# Side-chain changes in a minibinder against arylesterase

Target, arylesterase: MKKIILFGDSIFNGFRNGQDTDLATNLFQKGLKDYAQVKNISKSGATTVEALDYLHLIPQKRDLVVVEYGNNDAATGWGIRPERYEQNLNEILTKIGKAIVVGLCYPDPTNSEINQFYGDKRLDLFNDIAKRVAAKHSAQFVDILPAFRKLTDISTYYQKDGQHLTDKGNEFLVNQILPAIKKELD

Starting minibinder, 63 residues: MLRRATRGEVEVELSSGKRPVSFRVERDPDATEGENDYVVLSDGGLTATDRAEAHAQILARLR

Structure prediction before any mutation:
């Protein structure tokens, strides 16, 4: 049985009401059925700075790591320099081996509180870094930023904070990623 | 390589009224002078506004 490691932030943790949940993990496991076992070692609130500290949590016996970091890195109020994000993501991918890289979410554009921290140019910049770094390491890139931007009713995919996903949002996210995982397992 | 973390608590004037905020600072050794350090906040219940306010106040006090 293949072993898939989820290595991301609060987006991968089904975060809501100040707490992590198993929602995203369960959706990935349901989509993979008995083809793979899913383990989630994601850390809510984390940037790639913290991700480097968490590399030791990745089980030695694994077949694929799904990397989802960048949303906190890109935040203007608490994030990091784009050059630091690129350096950290390169180091992460070098150390973990076989990986899929998930791009950035598009926070709810109708939420005025969250929008002050996530400008379109900065989101595009960090997403482009993730895409280039994934390509450099021959990792599949799952480009969720334009997928979320295309949603006509995007506010129904986000919780009141405009940042964390509803059940519908988690289902959409997982459905964007599952094809890439299944491709890596074939 | 990242700098070693500094830990502490800061009494801050958050818009939410929350106090204190626990933190860890991860300096960026490759940044030019005046570029941002990174602050890891230990509070899982902060809104985006609270997080940004705490980050700014912690960095201002640590210089």
């Amino acid at each position: 049985m293949k072993k898939i490691i989820l290595f991301g932030d609060s987006i991968f943790n089904g975060f809501r009401n100040g707490q992590d949940t198993d929602l995203a993990t369960n959706l990935f496991q349901k989509g993979l059925k008995d083809y793979a076992q899913v383990k989630n070692i994601s850390k809510s609130g984390a940037t790639t700075v913290e991700a480097l500290d968490y590399l030791h949590l990745i089980p030695q016996k694994r077949d694929l790591v799904v990397v989802e970091y960048g949303n906190n890195d890109a935040a203007t109020g608490w994030g990091i320099r784009p050059e630091r994000y690129e350096q950290n993501l390169n180091e992460i991918l070098t150390k973990i081996g076989k990986a899929i890289v998930v791009g950035l979410c598009y926070p709810d554009p109708t939420n005025s509180e969250i929008n002050q921290f996530y400008g379109d140019k900065r989101l595009d910049l960090f997403n482009d870094i993730a895409k280039r770094v994934a390509a450099k390491h021959s990792a599949q890139f799952v480009d969720i930023l334009p997928a979320f931007r295309k949603l006509t009713d995007i506010s129904t995919y986000y919780q009141k904070d405009g940042q964390h996903l509803t059940d519908k949002g988690n289902e959409f996210l997982v459905n964007q990623i599952l094809p890439a995982i299944k491709k890596e397992l074939d | 390589m990242l700098r070693r973390a500094t830990r502490g608590e800061v009494e801050v004037e958050l818009s939410s009224g929350k106090r204190p905020v626990s933190f860890r600072v991860e300096r960026d050794p490759d940044a030019t002078e005046g570029e941002n350090d990174y602050v890891v906040l230990s509070d899982g219940g902060l809104t985006a506004t609270d997080r940004a306010e705490a980050h700014a106040q912690i960095l201002a006090r640590l210089r």

The binder meets the target with its second and third strands, the loop between them, and its first helix. The strands lie over target T47, V49 and I80 and the acidic target residues E50 and D53. The loop faces two positive charges, target R81 and R84. The helix rests against target G77, W78 and F117, with hydrogen bonds reaching target G45, N72 and E113.

Every structure and every effect on binding described here is computed, not measured. Each mutant is made from the baseline, the best design up to that point, and compared with it. Residues belong to the binder unless marked as the target's.

## A to V at position 31, A to D at position 52

The first mutant changes A to V at position 31 and A to D at position 52, and predicted affinity falls steeply. In the baseline, loop residue A31 touches target R81, while A52 on the helix nestles against target G77, W78 and F117. The mutant has no reliable placement on the target. Pressing a carboxylate against aromatic rings is plausibly costly, but the two changes cannot be judged separately. Neither is kept.

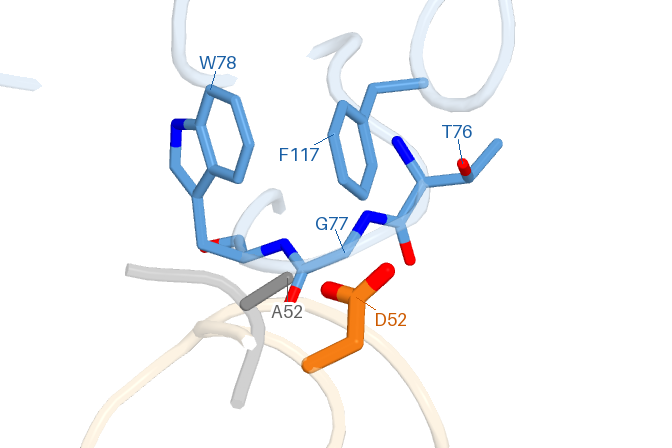
A to D at position 52, laid onto the baseline pose by target G77, W78 and F117, with the old side chain gray, the new one orange and target residues blue. Dashes in these pictures mark polar contacts in a single prediction; the text counts only contacts that most of the models share.

## D to Y at position 28, A to L at position 31

With D to Y at position 28 and A to L at position 31, the design ranks worse. D28 in the loop forms salt bridges with target R81 and R84. The neutral tyrosine instead lies against target V49 and hydrogen bonds to target D53, while position 31 moves from target R81 to R84. The binder shifts, gaining packing through D37 and V39 but losing some through E26 and Y38. The lost charge pairing may explain the decline. The baseline stays.

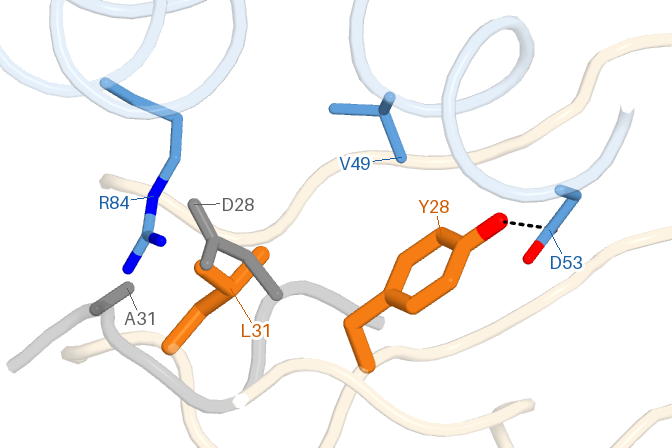
D to Y at position 28 and A to L at position 31 near target V49, D53 and R84, with the old binder laid onto the new pose.

## H to R at position 55

Changing H to R at position 55 puts the mutant far behind in the prediction. H55, on the helix, leans on target W78 and hydrogen bonds to the backbone of target G77. With the longer, positively charged arginine, no dependable complex emerges, so there are no new contacts to explain the result. The baseline keeps its histidine.

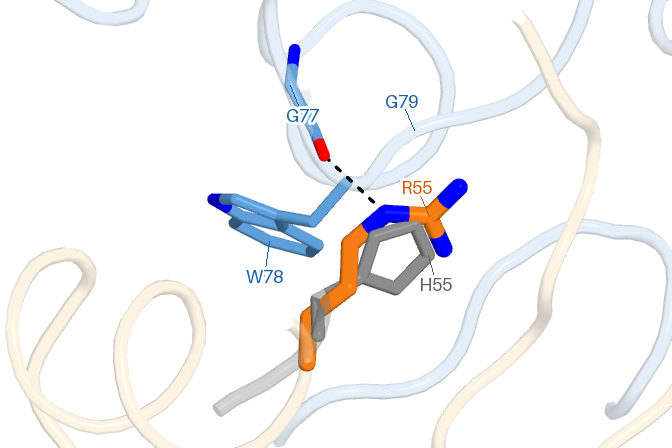
H to R at position 55, beside target G77, W78 and G79.

## R to D at position 4

The mutant with R to D at position 4 is inferior by the score and is set aside. Neither side chain in this loop holds a lasting contact with the target, yet the binder moves. S42 gains a backbone hydrogen bond with target E50, while E26 leaves target V49 and Y38 leaves target T47 and V49. The charge reversal may act indirectly, but the contacts do not show how.

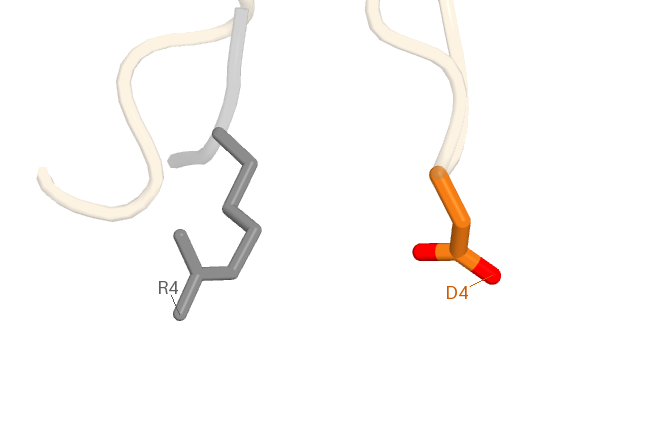
R to D at position 4, with the old binder laid onto the new pose and no target residue near enough to draw.

## Y to H at position 38, G to L at position 44

This mutant combines Y to H at position 38 with G to L at position 44, and predicted affinity rises. On the third strand, H38 preserves the tyrosine's packing against target T47, V49, E50 and I80 and its hydrogen bond to target E50, and adds one to target T47. In the following loop, glycine only grazes target F15 and G18, whereas leucine rests on target S44. T49 also gains a backbone hydrogen bond with target E113.

A compact polar ring seems to suit this partly polar patch, and leucine offers surface that glycine lacks, but either could be responsible. Both enter the new baseline.

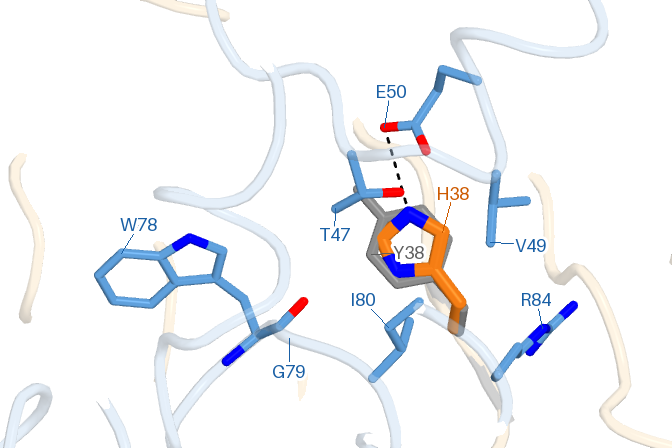
Y to H at position 38, among target T47, V49, E50 and I80.

## R to F at position 51

After a change of R to F at position 51, the design comes out behind in the prediction. R51 reaches from the helix to hydrogen bond with target N72 and the backbone of target G45, and lies against target W78. Phenylalanine still touches that tryptophan but cannot form those bonds, which probably accounts for the loss. Elsewhere, A52 gains contact with target W78, and E26 loses a backbone hydrogen bond with target R84. R51 stays.

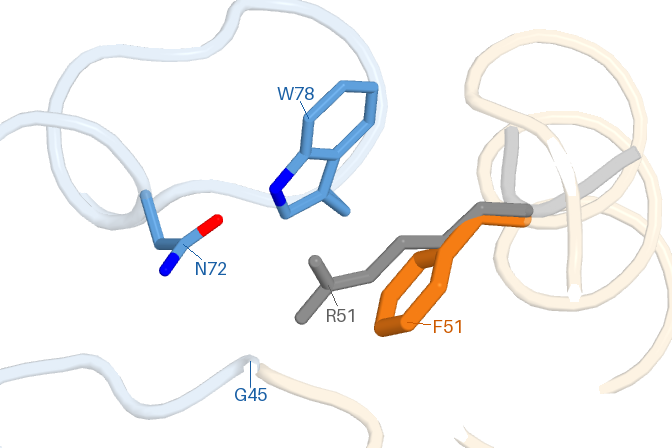
R to F at position 51, with target G45, N72 and W78.

## R to Q at position 27, D to Q at position 28

Together, R to Q at position 27 and D to Q at position 28 rank far worse. In this baseline, R27 only brushes target R84, and D28 is similarly loose against target R81 and R84. Q27 finds no stable partner, while Q28 hydrogen bonds to the backbone of target R81. The binder repositions: E35 meets target R81, but A52 comes off target G77 and E26 loses its bond to target R84. That rearrangement may matter more than the faint original contacts. Both changes are dropped.

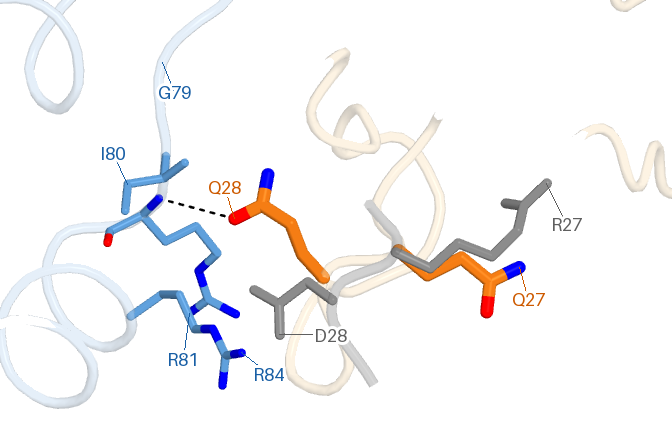
R to Q at position 27 and D to Q at position 28, near target I80, R81 and R84.

## R to N at position 3, G to P at position 34

Pairing R to N at position 3 with G to P at position 34 brings the mutant out ahead in the prediction. R3 hydrogen bonds to target N88 but sits near the like charge of target R84. N3 makes no persistent contact, and neither does glycine or proline at position 34. Asparagine may relieve repulsion and proline may stiffen its loop, though neither is tested alone. The mutant becomes the baseline.

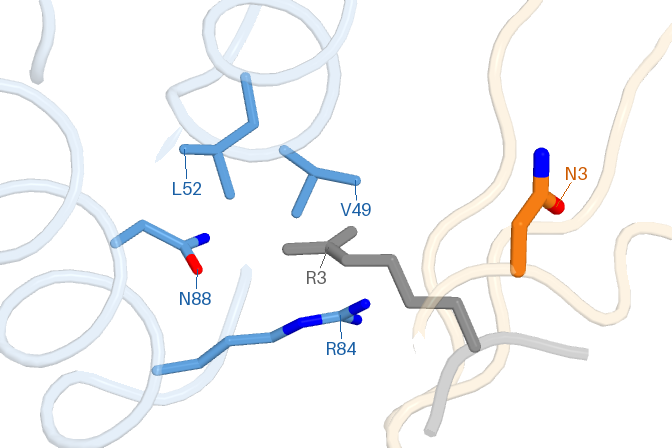
R to N at position 3, with target V49, L52, R84 and N88.

## H to R at position 55, on the current baseline

Made on this baseline, H to R at position 55 ranks better and is carried forward. Histidine and arginine both lie against target W78 here, and A31 gains contact with target R81. Arginine's flat, charged tip can interact favorably with an aromatic ring, which may contribute.

The same change ranks far worse in the starting design, so its effect evidently depends on the changes adopted since. The contacts do not reveal which of them matters.

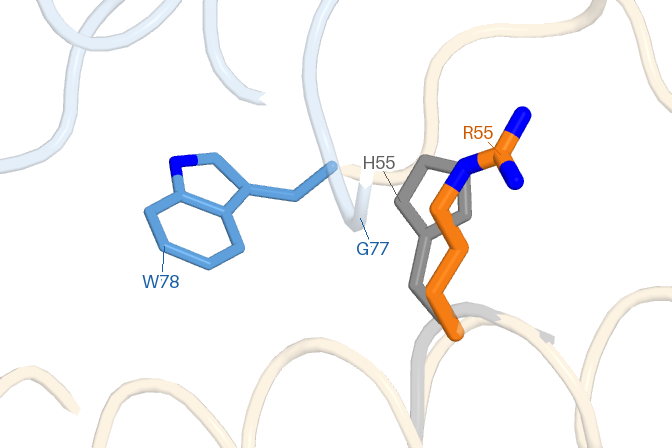
H to R at position 55, next to target G77 and W78.

## R to I at position 55

With R to I at position 55, predicted affinity falls sharply. Isoleucine still touches target W78, but A31 parts from target R81. Hydrophobic contact alone appears insufficient: a short, branched side chain may cover the ring less well than the flat groups of arginine or histidine. The baseline retains R55.

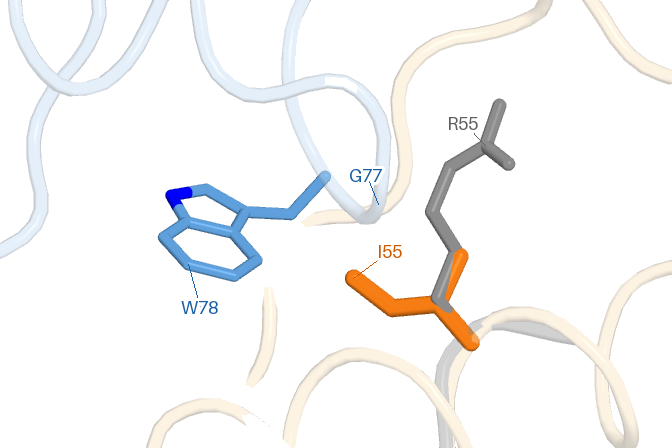
R to I at position 55, next to target G77 and W78.

## H to N at position 38, A to F at position 52

A mutant carrying H to N at position 38 and A to F at position 52 is far inferior by the score. It cannot be placed on the target with confidence. Asparagine may fail to fill the space H38 occupies among target T47, V49, E50 and I80, or phenylalanine may be too bulky where A52 meets target G77 and F117. Neither change is adopted.

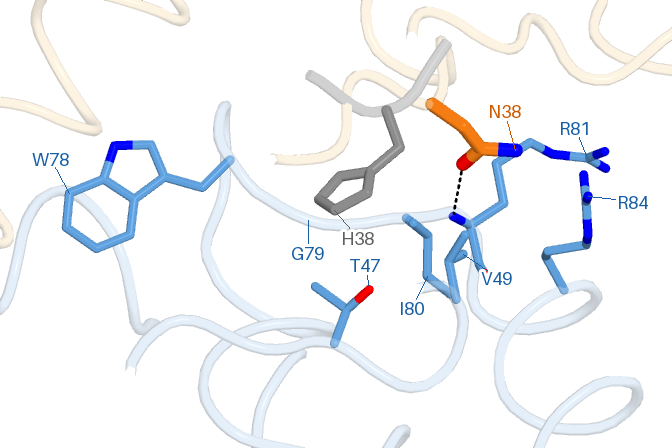
H to N at position 38, near target T47, V49 and I80.

## D to L at position 28, A to S at position 52

Changing D to L at position 28 and A to S at position 52 leaves the design far behind in the prediction. In the baseline, D28 forms a salt bridge with target R81 and rests against target R84. Leucine cannot pair with a charge, and serine brings a hydroxyl toward target G77 and F117. Either could hurt, but the mutant's position is too uncertain to tell. The baseline stands.

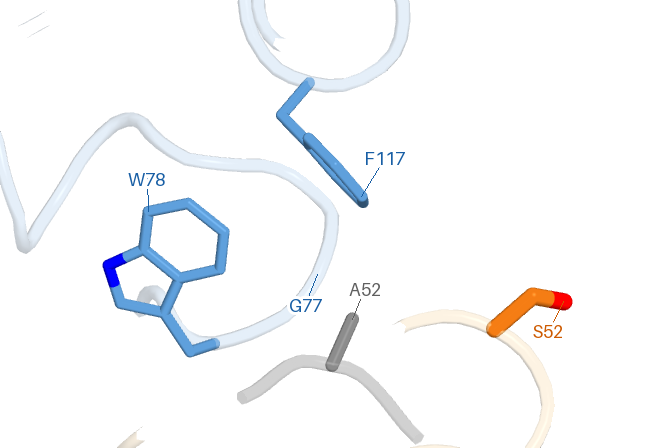
A to S at position 52, laid onto the baseline pose by target G77, W78 and F117.

## D to F at position 28, L to W at position 44

Next come D to F at position 28 and L to W at position 44, and the mutant ranks far worse. No trustworthy arrangement of the complex results. Phenylalanine removes the charge facing target R81, while tryptophan may crowd the spot where L44 meets target F15 and S44. Their effects cannot be separated, and both are discarded.

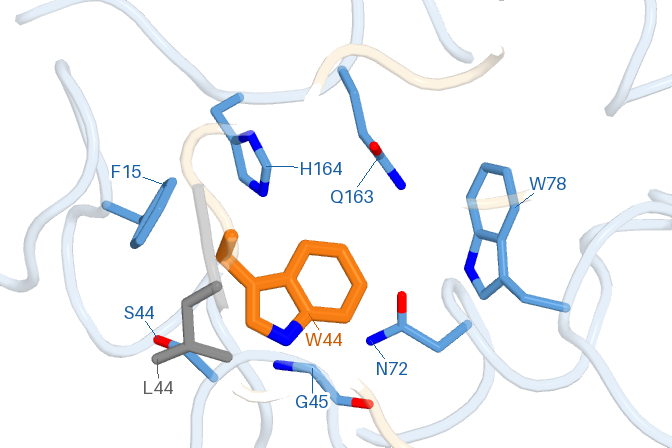
L to W at position 44, with target F15, S44, G45, N72 and W78.

## L to M at position 44

On changing L to M at position 44, predicted affinity falls. Methionine keeps leucine's contacts with target F15 and S44 and also reaches target G45, so the contacts do not explain the decline. One possibility is that its more flexible chain costs more to hold in place. L44 remains.

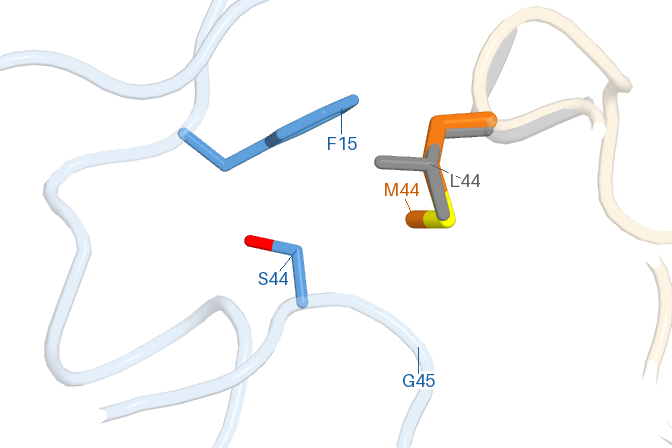
L to M at position 44, beside target F15, S44 and G45.

## H to K at position 38

The single change of H to K at position 38 comes out far behind in the prediction. Lysine stays against target T47, V49 and I80 and forms a salt bridge with target E50. However, the hydrogen bond to target T47 disappears, and R51 loses its bonds to target G45 and N72. An attractive new charge pair apparently cannot make up for disturbing both the strand and the helix contacts. H38 is kept.

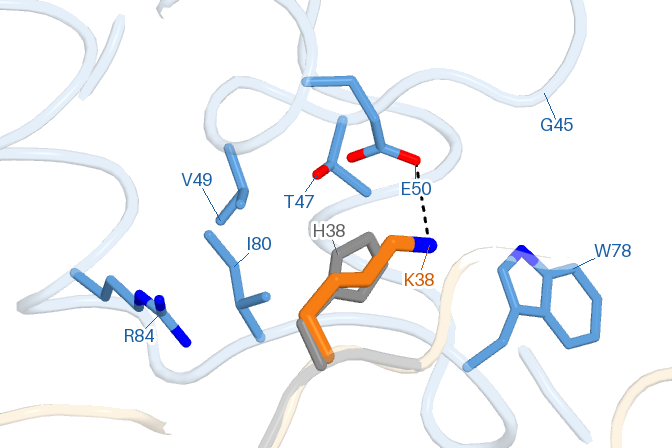
H to K at position 38, among target T47, V49, E50 and I80.

## R to F at position 51, on the current baseline

In this background, R to F at position 51 ranks far worse. Baseline R51 still bonds to target N72 and the backbone of target G45 while touching target W78, and the mutant has no credible docked position. As before, the likely cause is that a phenyl ring cannot replace arginine's hydrogen bonds. The baseline is unchanged.

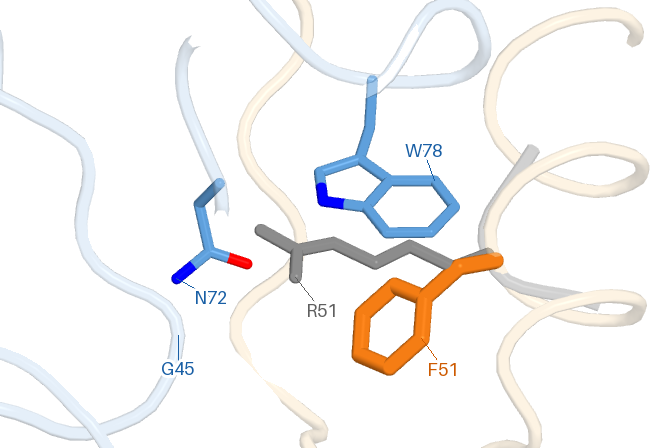
R to F at position 51, laid onto the baseline pose by target G45, N72 and W78.

## D to P at position 28, A to Q at position 31

With D to P at position 28 and A to Q at position 31, predicted affinity falls a long way. Both original residues engage target R81, through a salt bridge and through packing respectively. The mutant's placement is unreliable. Proline removes the charge and may distort the loop, while glutamine may need more room than alanine. Neither is retained.

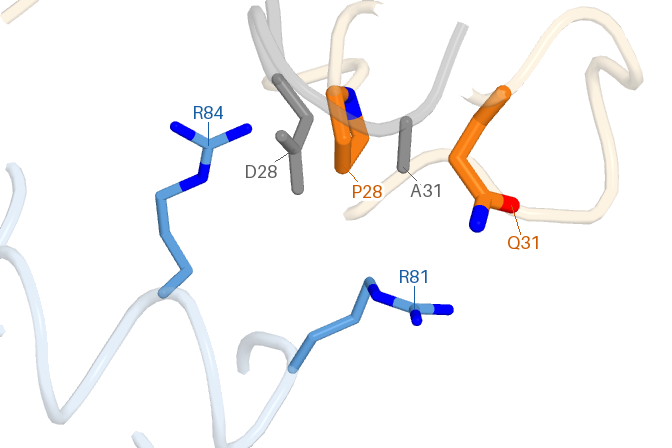
D to P at position 28 and A to Q at position 31, facing target R81 and R84.

## The final design

The best design overall: MLNRATRGEVEVELSSGKRPVSFRVERDPDATEPENDHVVLSDLGLTATDRAEARAQILARLR

It carries R to N at position 3, G to P at position 34, Y to H at position 38, G to L at position 44 and H to R at position 55. It ranks far better than the start, and its interface is predicted with confidence.

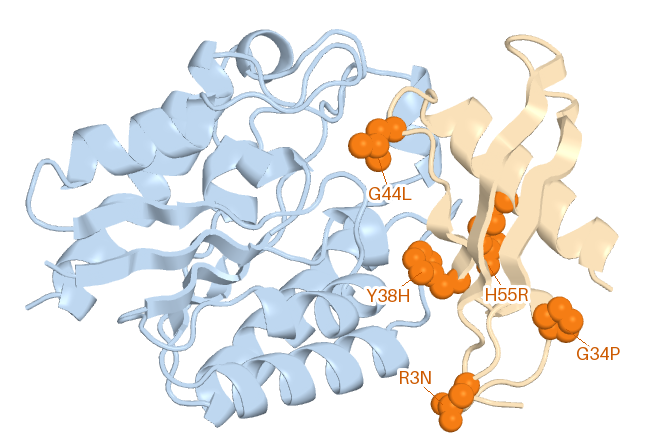
The whole final complex, with the target pale blue, the binder pale orange and side chains that differ from the start as orange spheres.

## What this target wants from a binder

Along the helix, the predictions favor arginine at position 51, which combines packing on target W78 with hydrogen bonds to target G45 and N72. Position 55 also favors arginine, though only in the later background. Small A48 and A52 fit against the aromatic patch of target W78 and F117. Every mutant replacing A52 ranks far worse, although each carries a second change.

On the third strand and the next loop, the favored pair is histidine at position 38, bonding to target T47 and E50, and leucine at position 44, against target F15 and S44. Opposite target R81 and R84, the predictions favor acidic D28 and small A31, again on evidence from paired changes. N3 and P34 are favored together without steady target contacts. R24, E26, V40 and T49 also support the modelled interface but, like A48, are untested.

The predictions argue against trading the helix arginines for hydrophobic side chains, removing the charge at position 28, and using lysine at position 38, methionine at position 44 or aspartate at position 4. They reward a side chain that suits both its patch of target and the rest of the binder, which an extra contact alone does not guarantee.